Side-chain replacements in a nanobody directed at a bacterial carrier domain

A tyrosine at the end of a helix, followed by a short loop, was the landmark of the site studied here. It belonged to the target, a carrier domain-containing protein from Streptomycetaceae, and the binder was a nanobody (VHH). All structures were modelled, and every verdict on binding is a prediction drawn from those models, not a measurement.

Target sequence: MSDVITTLRPLVARVAQRTPDDLTADTRFAGLGSWGSLAAMRLLAAVEQSYGVQLDLRSYMKLETVGELADEIGRRLAAPTAHAG

Starting nanobody sequence: EVQLLESGGGEVQPGGSLRLSCAASGFTVSTNVMSWYRQAPGKQREWVSTILADGSTLYAESVKGRFTISRDNAKNTLYLQMSSLRAEDTAVYYCAKRGFEYDPSTDRGPDQEYWGQGTLVTVKP

Residues are numbered sequentially along each chain, not by an antibody convention. In the starting model, nanobody V33 of CDR1 and L52 and L58 of CDR2 gathered around that tyrosine, target Y51. CDR3 met target Q54 through G109 and D111, while framework residues Y37, W47, K64 and W115 reached the target's terminal segments. Each mutant was compared with the template, meaning the best design up to that point.

1. S56I + R98D was computed to be strongly unfavorable. In the template, nanobody S56 had only grazed target T7, and R98 of CDR3 had lain lightly against target G52, V53, R76 and L77. The mutant could not be placed reliably on the target. An aspartate may have lacked the reach and hydrogen-bond donors of arginine, but the effects of the two replacements could not be separated.

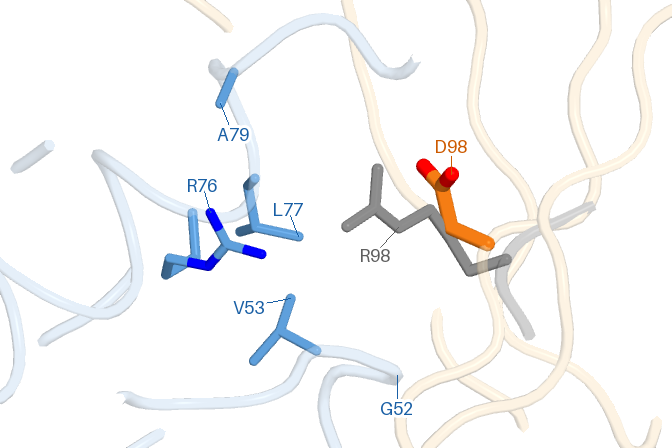
R98D, with the mutant laid onto the template's pose, showing the old side chain in gray, the new one in orange, and target G52, V53, R76 and L77 in blue. Throughout, dashed lines are the polar contacts of just the one model drawn; only those that persist from model to model count as bonds in the text.

2. With R108G + P110K, predicted binding was essentially unchanged. Both original CDR3 residues had merely brushed target Q54, and neither replacement kept a steady contact. These positions apparently had little to lose in this template, which was retained.

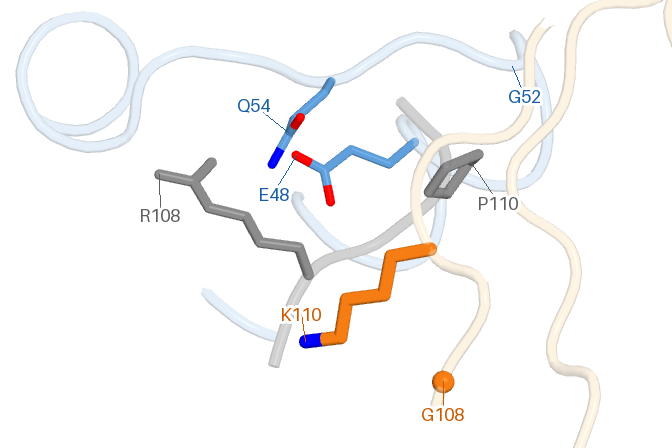
R108G + P110K, shown with target E48, G52 and Q54.

3. L58V was expected to give a weaker binder. The leucine had rested against target D3, V4, T7 and Y51, spanning two helices, whereas the valine mutant had no dependable pose. Valine is also hydrophobic but is shorter and branches nearer the backbone, so it probably could not cover the same surface.

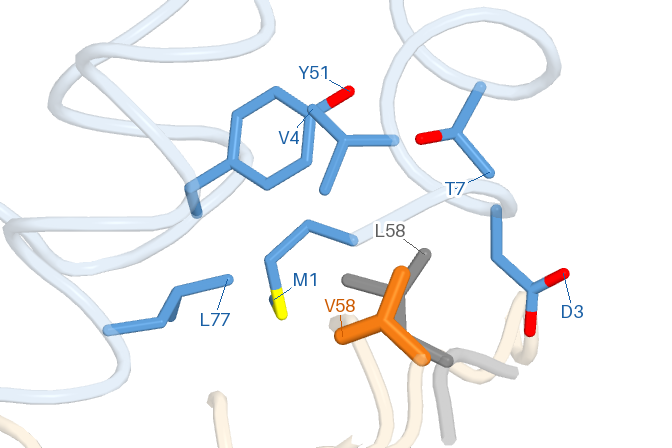
L58V among target D3, V4, T7 and Y51.

4. Y59S left the modelled interaction about as strong as before. This CDR2 tyrosine had made only slight contact with target D3, and the serine formed a backbone hydrogen bond to the same residue. Such a bond needs no particular side chain, which may explain why the ring was dispensable. The replacement was not carried forward.

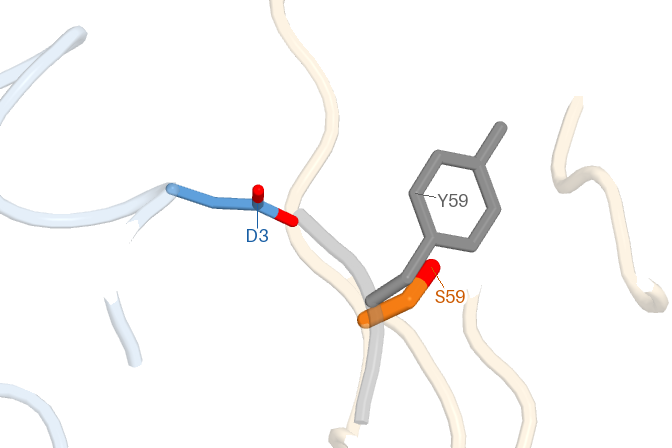
Y59S beside target D3.

5. For L52N + G99N, predicted binding was greatly reduced. Nanobody L52 had been seated against target T7 and Y51, while G99 of CDR3 had scarcely reached target G52. No trustworthy complex emerged for the mutant. Putting a polar amide into a hydrophobic contact was a plausible cause, although the loss of a flexible glycine could also have contributed.

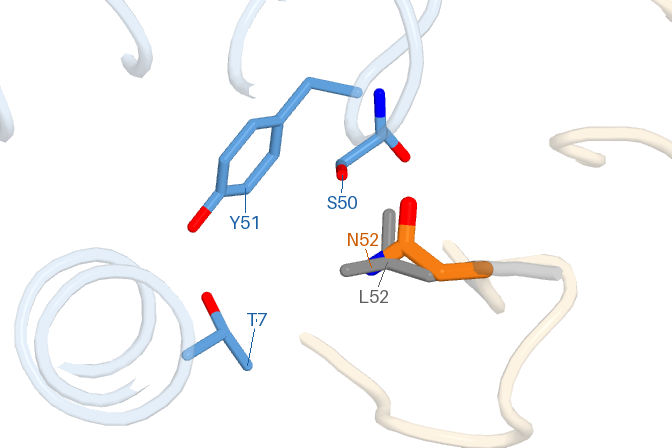
L52N near target T7, S50 and Y51, with the mutant superimposed on the template's pose.

6. The modelled interaction got stronger with E113V. The glutamate, late in CDR3, had made marginal contact with target T81 and H83, whereas valine settled against P80 in the same tail. A proline ring offers a nonpolar surface, which probably suited a small hydrocarbon side chain better than a carboxylate. This mutant became the template.

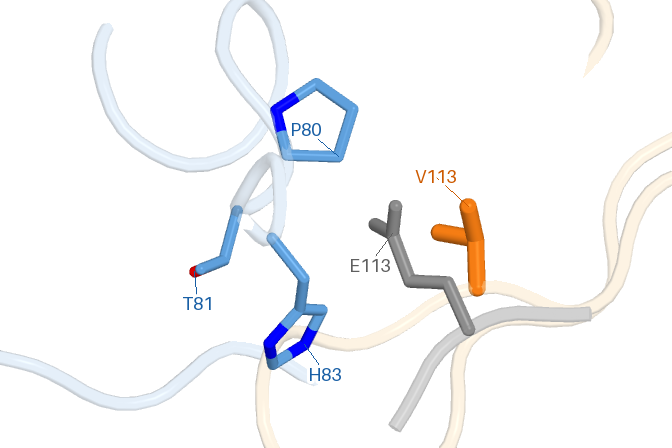
E113V alongside target P80, T81 and H83.

7. D111N was computed to be roughly neutral. In the new template, nanobody D111 lay against target Q54, formed a salt bridge with R76 and hydrogen-bonded to T81. Asparagine kept only the Q54 contact. The polar interactions therefore seemed to bring little net benefit, as often happens when charged groups must shed water to pair. The template kept its aspartate.

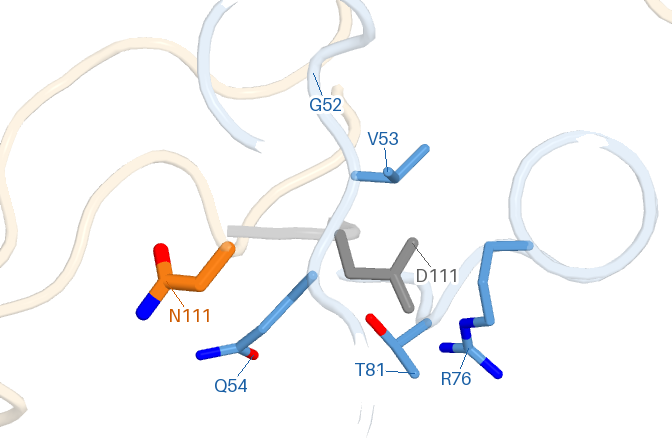
D111N with target Q54, R76 and T81.

8. L52H + Y59R was expected to be a much weaker binder. The template had L52 against target T7 and Y51 and Y59 at the edge of target D3, but the mutant's placement was too uncertain to assign contacts. Since position 59 had tolerated serine, suspicion fell on the polar, rigid histidine at 52, though arginine could have carried its own penalty.

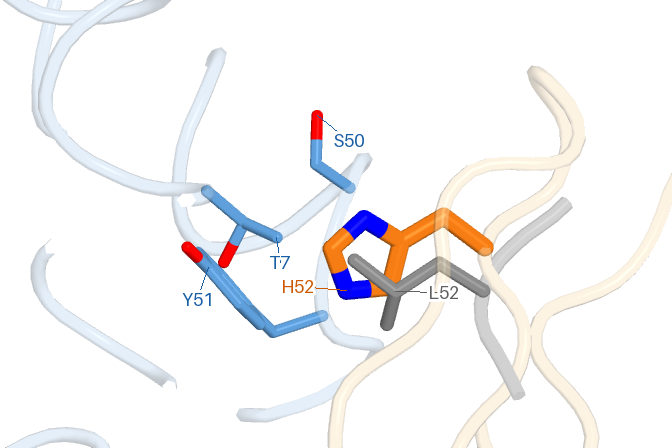
L52H next to target T7, S50 and Y51.

9. P110K + D111L was computed to be strongly favorable. Lysine, like the proline before it, only skimmed target Q54. Leucine gave up the aspartate's links to target R76 and T81, lay against both V53 and Q54, and made a backbone hydrogen bond to Q54. Nanobody F100 also gained contact with target G52. A nonpolar residue may have fitted this loop better, and removing proline may have let the backbone adjust, but neither replacement was tested alone. Both entered the template.

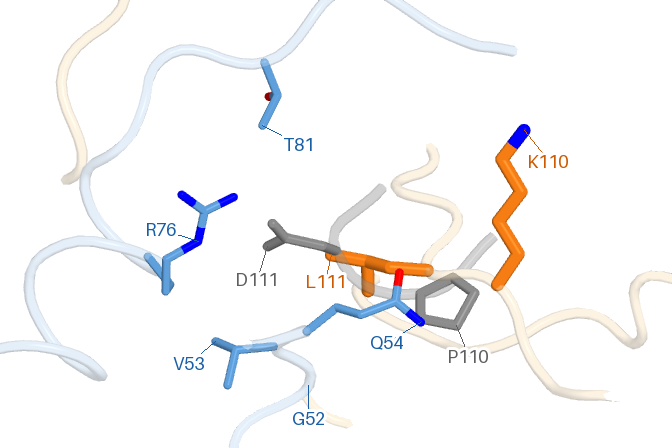
P110K + D111L, shown with target G52, V53, Q54, R76 and T81.

10. Predicted binding was reduced by L111Y. Tyrosine retained the contact with target V53 and reached E48 and G52, but lost the leucine's packing and backbone hydrogen bond at Q54. Meanwhile, nanobody F100 came away from target E48 and G52. The larger ring appeared to compete with another CDR3 residue for the same surface.

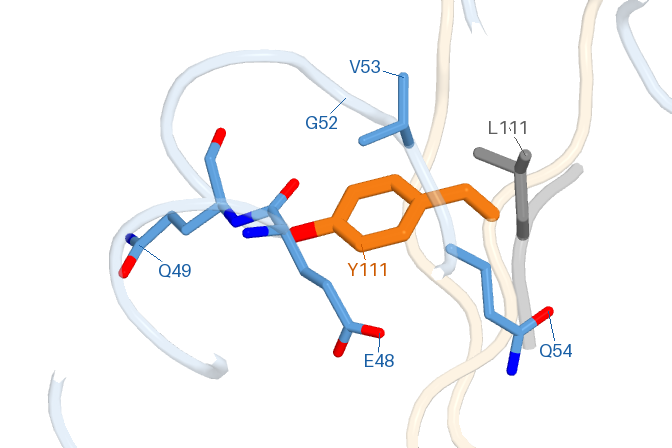
L111Y beside target E48, G52, V53 and Q54.

11. With L58Y + G109M, the modelled interaction got weaker. Methionine preserved the backbone hydrogen bond to target Q54. Tyrosine kept the leucine's contacts with target D3, V4 and Y51, added S2 and L77, and hydrogen-bonded to T7, while nanobody V33, T50 and L52 also gained packing. However, nanobody Y37 lost its hydrogen bond to the target L77 backbone, and target D3 lost its hydrogen bond with Y59 and salt bridge with K64. The extra bulk may have shifted the nanobody, trading well-placed polar bonds for less useful contact.

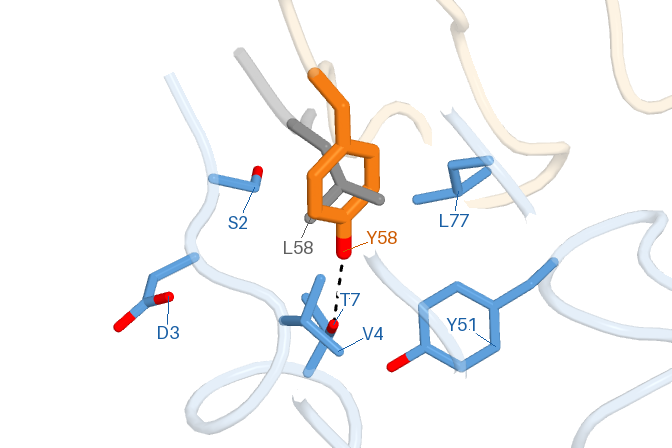
L58Y among target S2, D3, V4, T7, Y51 and L77.

12. L52N on its own was computed to be highly unfavorable. With the leucine that had covered target T7 and Y51 replaced, the model no longer gave a convincing pose. Asparagine is close to leucine in size, so polarity was the likelier problem. This replacement could thus have been enough to account for mutant 5, although the template had since changed.

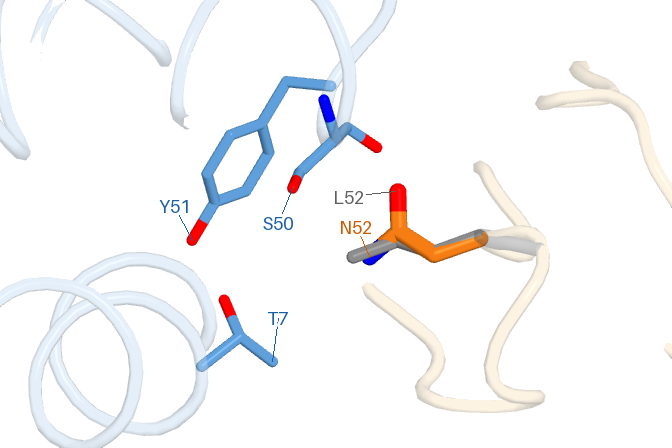
L52N, with the mutant overlaid on the template's pose beside target T7, S50 and Y51.

13. F100T made no appreciable difference to predicted binding. The CDR3 phenylalanine had lain across target E48, G52 and Q54, whereas threonine only grazed E48, Q49 and V53, and nanobody L111 lost its packing against Q54. In exchange, nanobody R108 formed a salt bridge with target E48 and a hydrogen bond to the L55 backbone. Gains and losses seemingly cancelled, and the template stayed as it was.

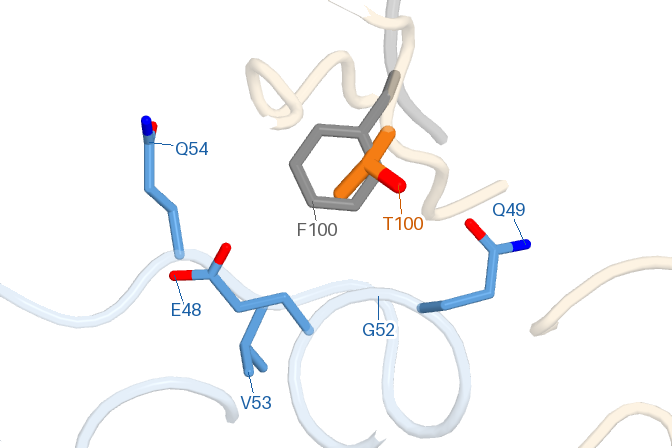
F100T with target E48, Q49, G52, V53 and Q54.

14. V113I was expected to bind about as well as the template. By this stage the valine made only glancing contact with target A84. Isoleucine reached target P80, but nanobody W115 no longer rested on H83. One contact with the tail may simply have replaced another, and valine was retained.

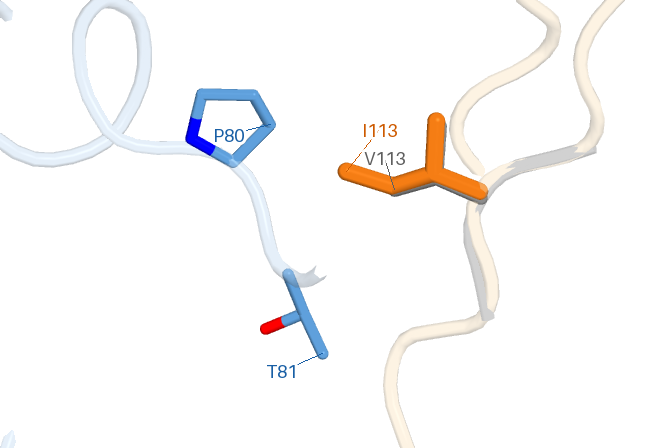
V113I near target P80 and T81.

15. Predicted binding was sharply reduced by R98F. In this template, the arginine donated a hydrogen bond to the backbone of target G52 and leaned against L77. The mutant found no well-defined position on the target. Phenylalanine offers a nonpolar surface but has neither the donor groups nor the flexibility of arginine, a reading also consistent with the aspartate in mutant 1.

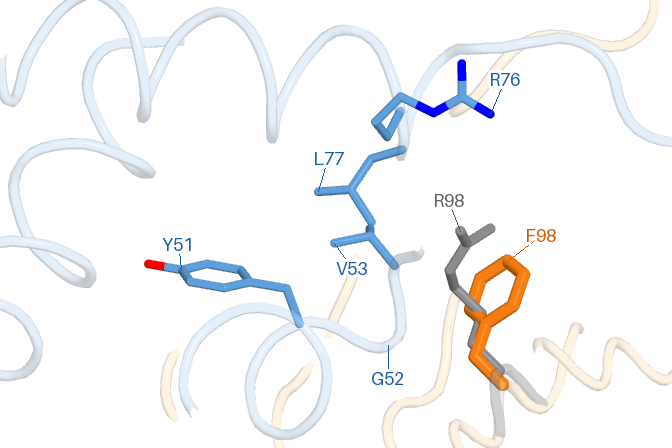
R98F among target Y51, G52, V53, R76 and L77.

16. The modelled interaction got much weaker with L52N + Y59E. Nanobody L52 had contacted target T7 and Y51, and Y59 had made a backbone hydrogen bond to target D3, but the mutant's contacts could not be trusted. Glutamate might have been repelled by D3. Because L52N alone had already been so damaging, however, the result said little about position 59.

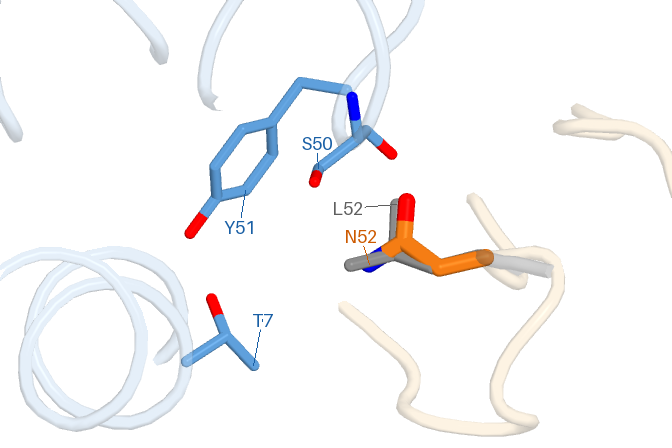
L52N and target T7, S50 and Y51, with the mutant aligned to the template's pose.

17. F100V was expected to give a stronger binder. Valine kept the ring's packing against target E48 and G52, although both it and nanobody L111 lacked the earlier packing on Q54. As in mutant 13, nanobody R108 gained a salt bridge with target E48 and a hydrogen bond to the L55 backbone. Either small residue apparently made room for the arginine, but valine, with a methyl group in place of threonine's hydroxyl, also stayed in close contact. This mutant became the template.

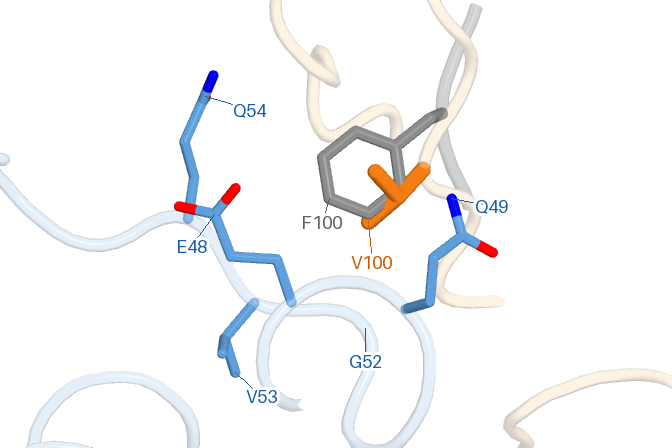
F100V with target E48, Q49, G52, V53 and Q54.

18. R108S was computed to be unfavorable. Serine made no lasting contact, so the bonds to target E48 and L55 disappeared. Nanobody V100 also left target G52, and V113 left T81. New packing of nanobody Y37 and W115 on target P80, and of L111 on Q54, did not compensate. Removing this arginine had been tolerated in mutant 2, probably because it had not yet engaged the target.

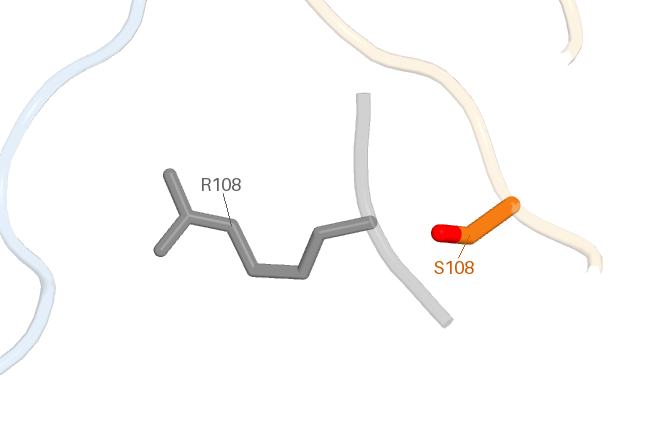
R108S, with the template laid onto the mutant's pose and no target residue near enough to be drawn.

19. V33Y was expected to give a far weaker binder. The CDR1 valine had sat directly against target Y51, and the mutant could not be positioned with any certainty. A large aromatic ring probably crowded a space already shared with nanobody L52 and L58.

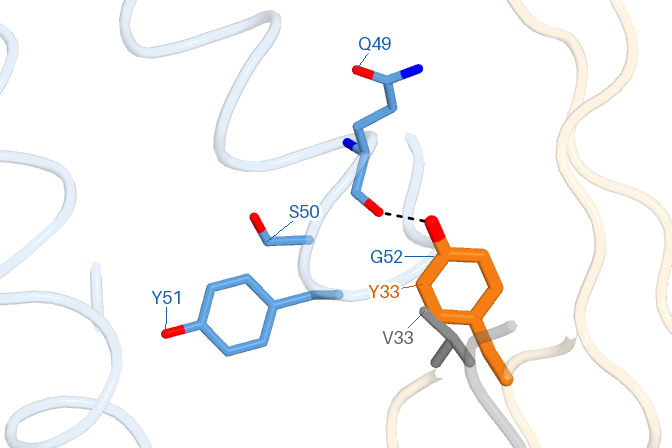
V33Y beside target Q49, S50, Y51 and G52.

The best design overall was mutant 17, which carried F100V + P110K + D111L + E113V relative to the start. Its predicted binding was greatly improved over that of the starting nanobody, and its interface was modelled with confidence.

Final nanobody sequence: EVQLLESGGGEVQPGGSLRLSCAASGFTVSTNVMSWYRQAPGKQREWVSTILADGSTLYAESVKGRFTISRDNAKNTLYLQMSSLRAEDTAVYYCAKRGVEYDPSTDRGKLQVYWGQGTLVTVKP

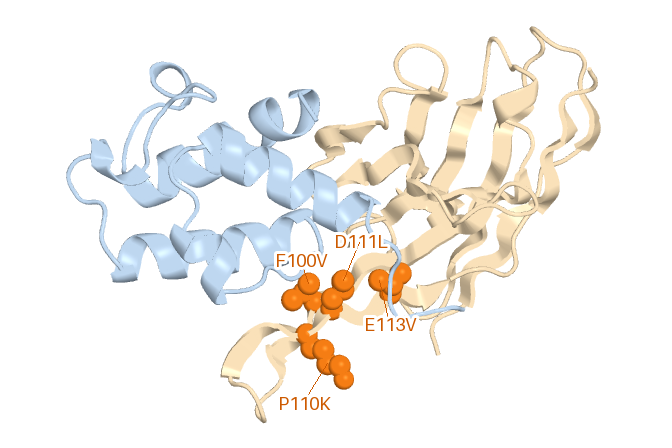
The whole final complex, with the target in pale blue, the nanobody in pale orange and the side chains that differ from the start as orange spheres.

Taken together, the predictions favored aliphatic side chains of closely matched size around target Y51 and the neighboring first helix: valine at nanobody position 33 and leucine at 52 and 58. They also favored arginine at 98, reaching the backbone of target G52 and lying against L77. Around this core, nanobody Y37 bonded to the target L77 backbone, K64 paired with D3, W47 covered L77 and A78, and W115 met H83, although these framework positions were never varied.

Along the target stretch from E48 to L55, the predictions favored a small nonpolar residue at nanobody position 100 together with arginine at 108, while the backbone at 109 bonded to target Q54. Lysine at 110 and leucine at 111 were favored as a pair. Facing the target's tail, position 113 did about equally well with valine or isoleucine.

The changes to avoid, by these predictions, were a polar residue at 52, a shorter one at 58, an aromatic ring at 33, 98 or 111, and removal of R108 once it had paired with target E48. Close nonpolar fit that preserved the hydrogen bonds to the target's backbone was generally favored over added bulk.